# Minibinder design against a Euzebyales carrier domain-containing protein

The binder covers a mostly helical surface of this carrier domain-containing protein from Euzebyales, where exposed leucine and valine side chains lie among acidic and polar ones. All structures and outcomes here are computed predictions, unverified by experiment.

Target sequence: MTDPSRPSRPDPRIATALRDLFGIPESDLRADAELDADLHLDSLSVVELQVALEESTGVRINPEDPSAIRTLGDLQSVLEAAIATGQPAFPSLKLSEDR

Starting binder, 78 residues: SSLAERVIEAVKKLSKEDREEFLREAKEFVKRRIKREGRVSRRAIRLIEELERLLKEGYYEGSLYEARYLFVRFMRAQ

Structure prediction before any mutation:
């Protein structure tokens, strides 16, 4: 296993969200890539990415300091911590759409 | 209360400067959604109009992140 603090590729859920929401290819997804400067995501785009990750994982992503999420590596660390905690993202609310 | 009402309540708590920043971002978000999908819901348009009205009201300290989070949830539910 390579250095876990520097994963060789992004979490597949993060990669999928970035491709689907913003058309960003996996080849651009380095741990040190800055969300603003390198991936050109503004503050609402980063929040949209977080909400999409909550939807795909079912867990609440509630960073103590949202401004500290500057790079993909930061986002991946926040996602990993949220999954370990396992708090449900939308615990009591069913969306109006049924399937 | 609906997500739209929760967005309005969160924005009401922001300083004037933070309301202005949030509204600029929200309008750009809606523009990107229209470019990507061709349209947005009437409810999204009405929310933007209500937020523009709120710029003229008083303010107190609040969480810009909370307003952003609730707005994104609202938009994705459309």
């Amino acid at each position: 296993m390579t250095d876990p603090s520097r994963p060789s590729r992004p979490d597949p859920r993060i990669a999928t969200a970035l491709r689907d929401l913003f058309g960003i290819p996996e080849s651009d997804l380095r741990a040190d890539a800055e969300l603003d400067a390198d991936l050109h995501l503004d503050s609402l785009s980063v929040v949209e990415l977080q909400v999409a990750l909550e939807e795909s994982t079912g867990v609440r992503i509630n960073p103590e300091d949202p401004s500290a999420i500057r790079t993909l590596g930061d986002l991946q660390s926040v996602l990993e911590a949220a999954i370990a905690t396992g708090q449900p993202a939308f615990p009591s609310l069913k969306l109006s759409e049924d399937r | 209360s609906s997500l739209a009402e929760r967005v309005i309540e969160a924005v009401k708590k922001l300083s004037k400067e933070d309301r202005e920043e949030f509204l600029r971002e929200a309008k750009e978000f809606v523009k990107r959604r229209i470019k990507r999908e061709g349209r947005v819901s009437r409810r999204a348009i009405r929310l933007i109009e209500e937020l523009e009205r709120l710029l003229k009201e008083g303010y107190y300290e609040g969480s810009l992140y909370e307003a952003r989070y609730l707005f994104v949830r609202f938009m994705r539910a459309q």

The site centres on the target's helical stretch from S43 to E55, with nonpolar L44, V47 and V51, acidic E48, E54 and E55, and loop residues D42 and R60 nearby. The binder meets it with helices 2 and 4. Each variant is built on, and compared with, the best design so far.

## 1. E25→Y/V72→A

E25→Y/V72→A is predicted to be unfavorable for binding. Binder E25 originally rests on target L44, and binder V72 on target V47, E48 and V51. The variant has no reliable pose and is dropped. Alanine may leave the nonpolar patch underfilled, though the tyrosine could also be responsible.

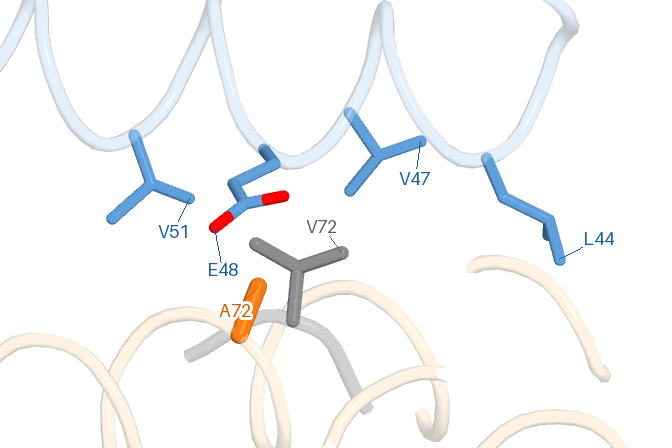
V72→A near target L44, V47, E48 and V51, with the old side chain gray, the new one orange and the target's residues blue. Throughout, dashed lines are the polar contacts of just the one model drawn; only those that persist from model to model count as bonds in the text.

## 2. Y65→W/F71→Q

The computed verdict on Y65→W/F71→Q is detrimental. Binder Y65 lies against target V47 and P66 and hydrogen-bonds to Q50, while binder F71 covers target L44. Tryptophan lacks the hydroxyl and glutamine the nonpolar ring, so either could explain why the model cannot place this variant confidently. Both are discarded.

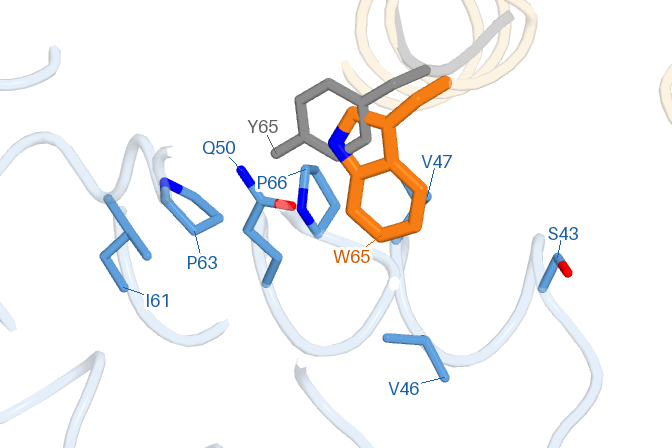
Y65→W beside target V47, Q50, P66 and their neighbours.

## 3. F29→V/V72→K

F29→V/V72→K is flagged for a possible loss of predicted affinity. No dependable pose emerges, and neither substitution is kept. Valine has less reach than binder F29, which touches target L44 and E48, and lysine brings a charge to a position facing target V47 and V51. Both are plausible costs.

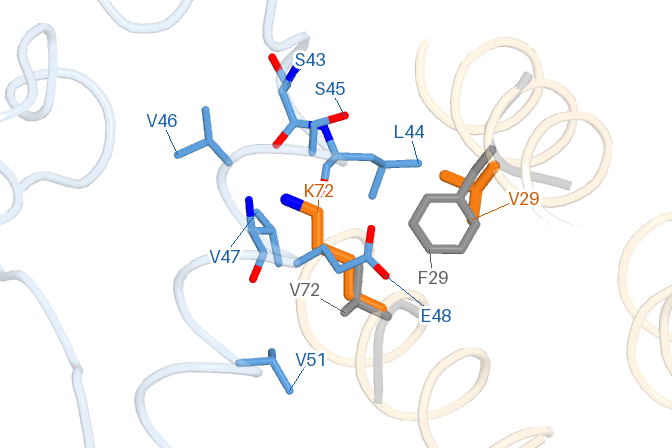
V72→K and F29→V laid onto the earlier design's pose, near target L44, V47, E48 and V51.

## 4. E25→W/R76→Q

For E25→W/R76→Q, the predicted effect is unfavorable. Binder R76 forms salt bridges with target E48 and E55, which neutral glutamine cannot reproduce, and tryptophan adds bulk beside target L44. The pose becomes uncertain, leaving their separate effects unresolved, and the pair is set aside.

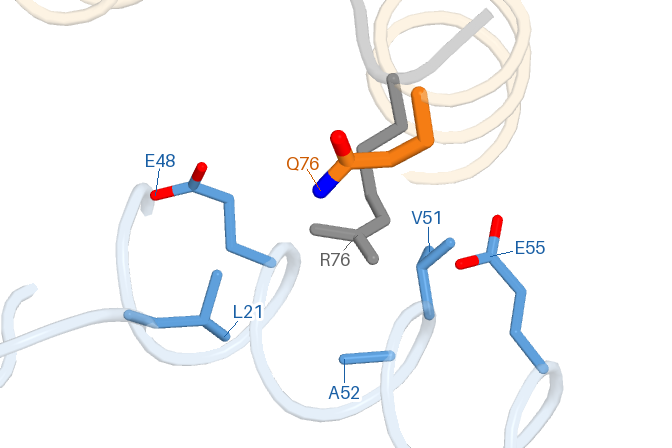
R76→Q with target E48, V51, A52 and E55.

## 5. R68→Q/R73→N

R68→Q/R73→N is modelled as inconsequential. Binder Q68 keeps the arginine's contacts with target S43 and L44, adds a hydrogen bond to S43 and reaches V47. Binder N73 only grazes target V51, whereas R73 lay against both V51 and F90.

Elsewhere, salt bridges from binder R32 to target D42 and from binder R76 to target E48 disappear. Binder E25 gains a hydrogen bond to the target's L44 backbone but approaches the like-charged D42. Gains and losses may cancel, and the starting design stays.

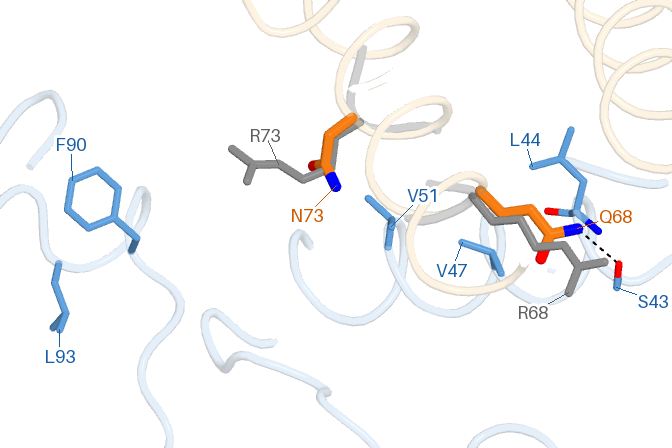
R68→Q and R73→N with target S43, L44, V47, V51 and F90.

## 6. R32→N/R68→Y

The prediction for R32→N/R68→Y is little change in affinity. Binder N32 gives up the arginine's salt bridge to target D42 and hydrogen bond to S45. Binder Y68 trades contact with target S43 for V47 while retaining L44. Binder V72 also reaches target L44, as binder E25 leaves it and nears target D42. Added nonpolar packing may offset the lost polar contacts. The pair is not adopted.

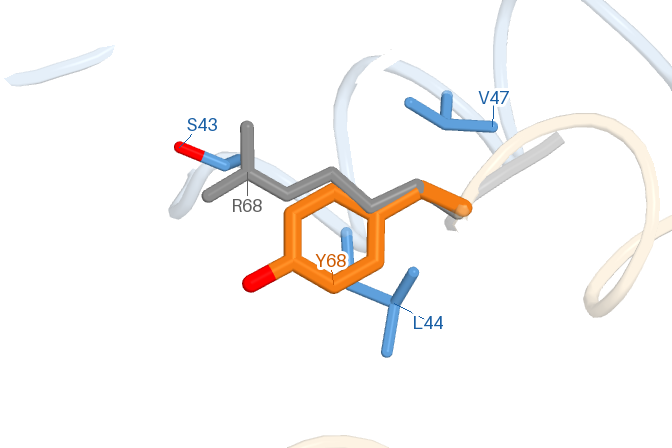
R68→Y with target S43, L44 and V47.

## 7. V72→L/R73→K

Although chemically conservative, V72→L/R73→K draws an unfavorable prediction. Both original residues touch target V51, and the variant cannot be placed with confidence. Leucine branches farther from the backbone than valine and may fit poorly, or lysine may replace arginine imperfectly. Neither is retained.

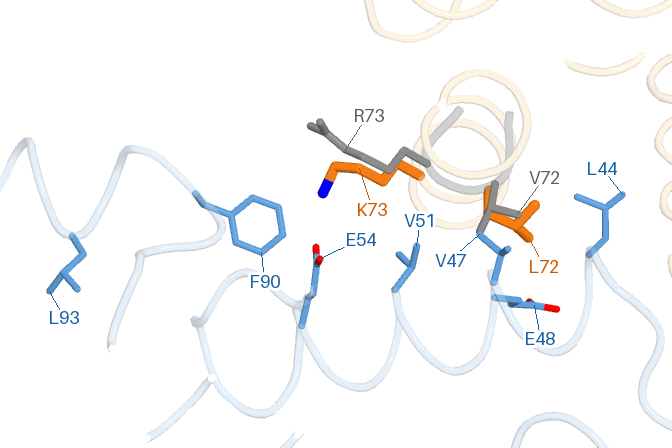
V72→L and R73→K near target V47, E48, V51 and F90.

## 8. K35→R/Y60→G

The modelled verdict on K35→R/Y60→G is beneficial, and it becomes the best design so far. Neither binder position, 35 in helix 2 or 60 in a loop, holds a steady target contact before or after. Contacts do not explain the gain, though glycine might ease the loop's geometry.

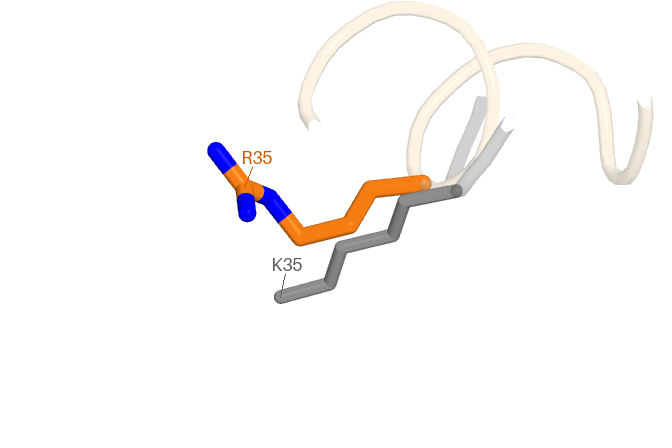
K35→R, with no target residue close enough to draw.

## 9. F29→Y

F29→Y is flagged as probably making no difference to predicted affinity. Binder Y29 preserves the ring's packing against target L44 and E48 and adds a hydrogen bond to E48. That bond may merely repay the cost of taking both polar groups away from water. Phenylalanine stays.

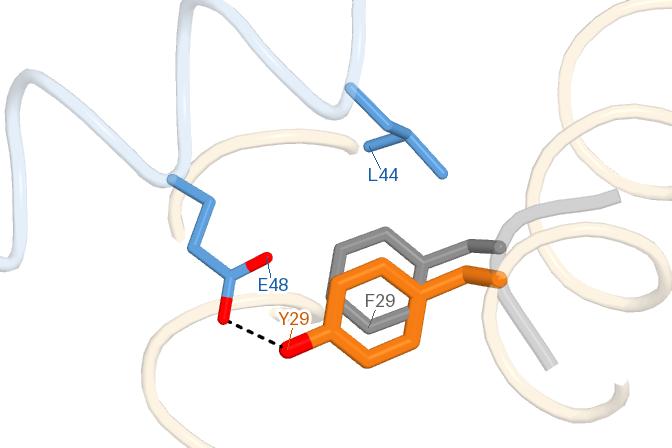
F29→Y with target L44 and E48.

## 10. R6→Q/V72→I

The computed call on R6→Q/V72→I is favorable, and both are carried forward. Binder I72 retains valine's contacts with target V47, E48 and V51 and extends to L44. Isoleucine branches at the same carbon as valine and adds one more, which plausibly fills the patch better. In helix 1, binder Q6 loses the arginine's faint contact with target L93. Position 72 offers the clearer explanation, but its effect is not isolated.

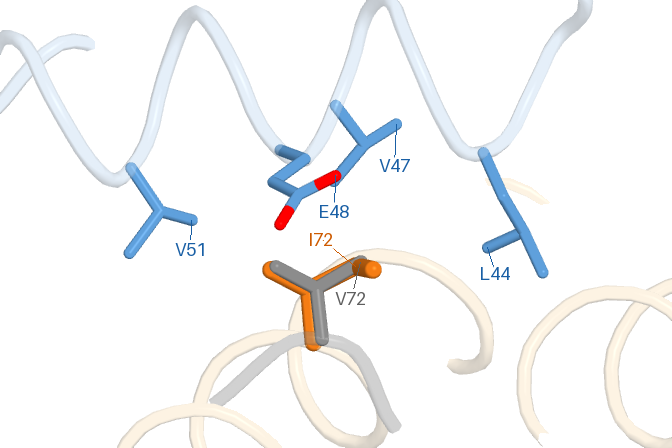
V72→I with target L44, V47, E48 and V51.

## 11. E52→L/K56→G

E52→L/K56→G is predicted to be strongly beneficial and is adopted. Binder positions 52, in helix 3, and 56, in the following loop, make no lasting target contact in either form. The large gain may come from a better-supported binder fold, but the interface offers no explanation.

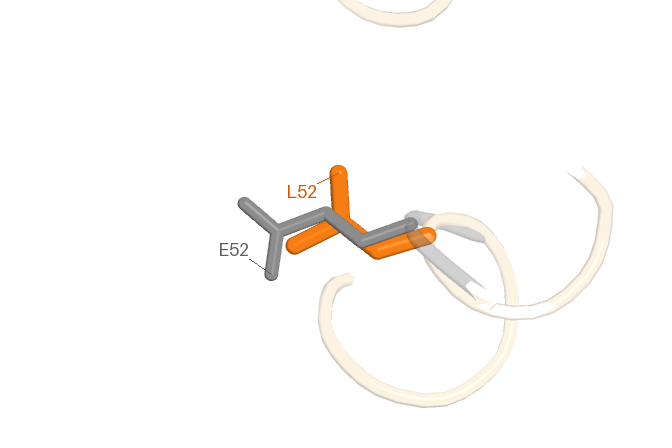
E52→L, with no target residue within drawing range.

## 12. E25→R

E25→R is flagged for a possible drop in modelled affinity. Binder R25 leaves target L44 to form a salt bridge with D42, and binder R68 gains a hydrogen bond to target S43. However, binder F71 also loses target L44, and binder R76 loses its bridge to target E48. The new charge pair seems not to repay these losses, so glutamate stays.

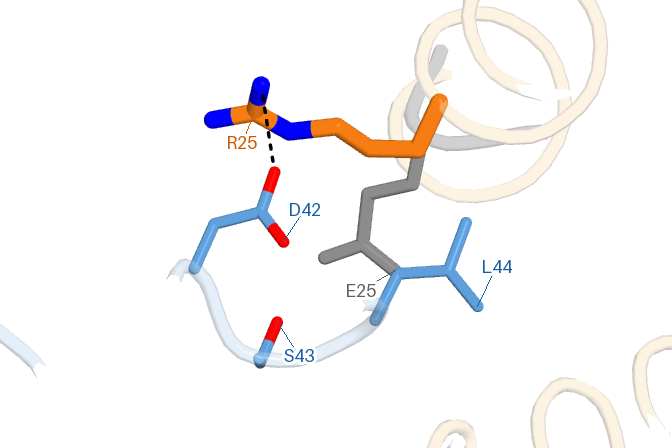
E25→R with target D42, S43 and L44.

## 13. L55→A

The predicted effect of L55→A is favorable, and alanine is kept. This binder loop position has no steady contact with the target as either residue. The benefit belongs to this substitution alone and is presumably indirect, perhaps through the loop's shape.

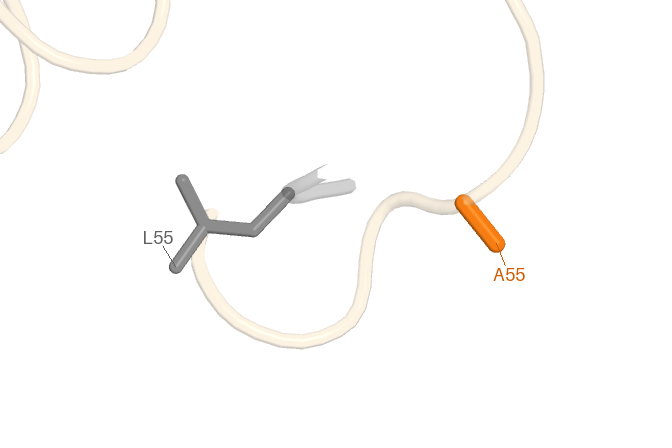
L55→A with the old binder laid onto the new pose and no target residue near enough to draw.

## 14. Y69→E/R73→V

The computed verdict on Y69→E/R73→V is strongly detrimental. Binder Y69 lies against target V51, E54 and R60, hydrogen-bonding to the last two. Glutamate makes a salt bridge with target R60 but loses the ring's packing and puts a negative charge beside target E54. Binder V73 keeps target V51 and loses F90.

Binder R32 gains a hydrogen bond to target S45 and binder R36 a salt bridge to target E48, yet the variant is rejected. Since N73 was tolerated in variant 5, losing the tyrosine is the likelier cause.

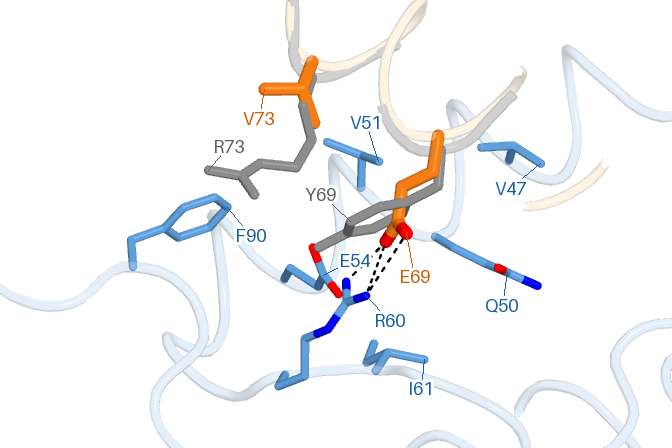
Y69→E and R73→V with target V51, E54, R60 and F90.

## 15. R33→D/Y59→S

R33→D/Y59→S is flagged for a possible gain in predicted affinity, and both are kept. Neither binder position touches the target steadily, before or after. Nearby, binder R32 gains a hydrogen bond to target S45 and binder R36 a salt bridge to target E48. Aspartate might help orient these arginines, although the same contacts appeared in variant 14 without it.

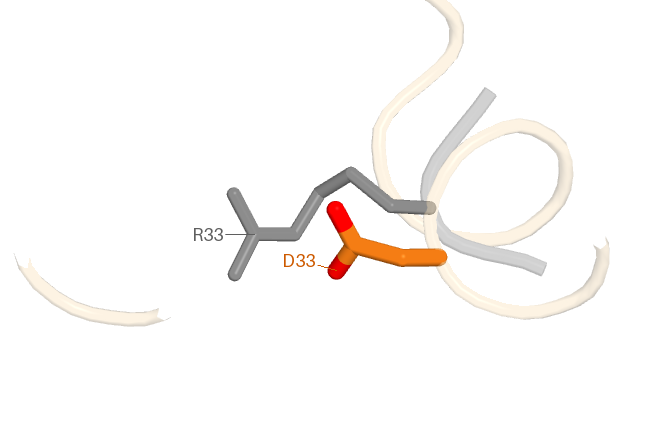
R33→D, with no target residue close enough to show.

## 16. R76→N

The modelled call on R76→N is unfavorable. Binder R76 bridges target E48 and E55 and lies along V51, A52 and E55, whereas asparagine only brushes V51 and E55. Arginine stays. This single substitution suggests that its length and charge matter, consistent with variant 4.

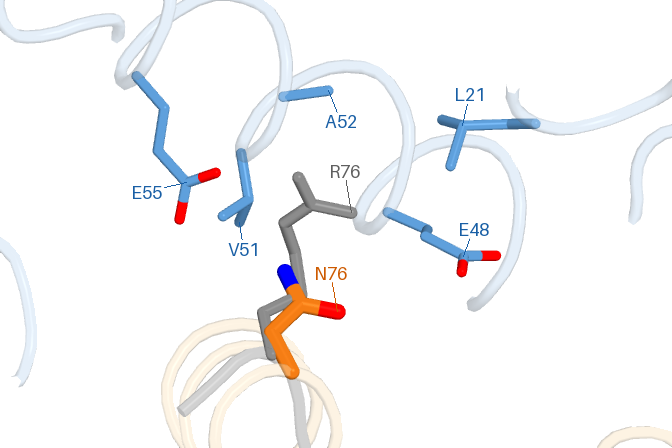
R76→N with target E48, V51, A52 and E55.

## 17. R32→Y/I72→D

R32→Y/I72→D is predicted to be strongly detrimental, yields no trustworthy pose and is discarded. Tyrosine cannot replace binder R32's salt bridge to target D42. Aspartate puts a negative charge where binder I72 met target L44, V47, V51 and the acidic E48. Because variant 6 tolerated losing R32, aspartate is the stronger suspect.

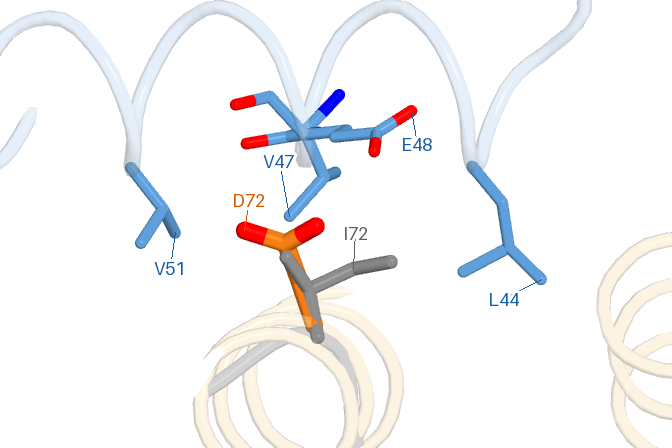
I72→D laid onto the earlier design's pose, near target L44, V47, E48 and V51.

## What the predictions favor

The best design overall is variant 15, carrying R6→Q/R33→D/K35→R/E52→L/L55→A/K56→G/Y59→S/Y60→G/V72→I. It has a confidently modelled interface and is predicted to bind far better than the start.

Final binder: SSLAEQVIEAVKKLSKEDREEFLREAKEFVKRDIRREGRVSRRAIRLIEELLRLAGEGSGEGSLYEARYLFIRFMRAQ

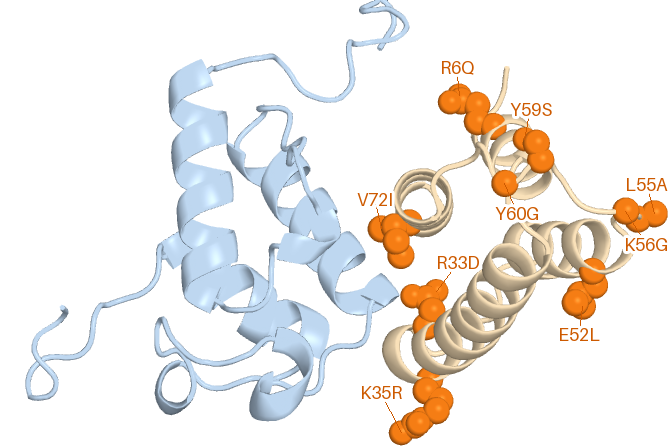
The final complex, with the target pale blue, the binder pale orange and side chains that differ from the start as orange spheres.

The predictions favor nonpolar cover over target L44, V47 and V51. Binder position 72 is central and suits isoleucine or valine. Variants with alanine, leucine, lysine or aspartate there all lose their pose, though each carries a second substitution. Aromatic rings at binder 29 and 71 cover target L44, with phenylalanine or tyrosine acceptable at 29. Tyrosines at binder 65 and 69 combine packing with hydrogen bonds to target Q50, E54 and R60.

Around this core, the target's acids favor long, positive side chains, most clearly binder R76 between target E48 and E55. Binder R32 and R36 add bridges to target D42 and E48, although 32, like 68 and 73, tolerates some replacement. Away from the interface, the favored designs have small residues at binder loop positions 55, 56, 59 and 60.

The predictions argue against charge at binder 72, acid at 69, shorter neutral residues at 76, and arginine or large aromatics at 25. A new salt bridge appears to be a poor trade when it costs packing on the target's nonpolar patch.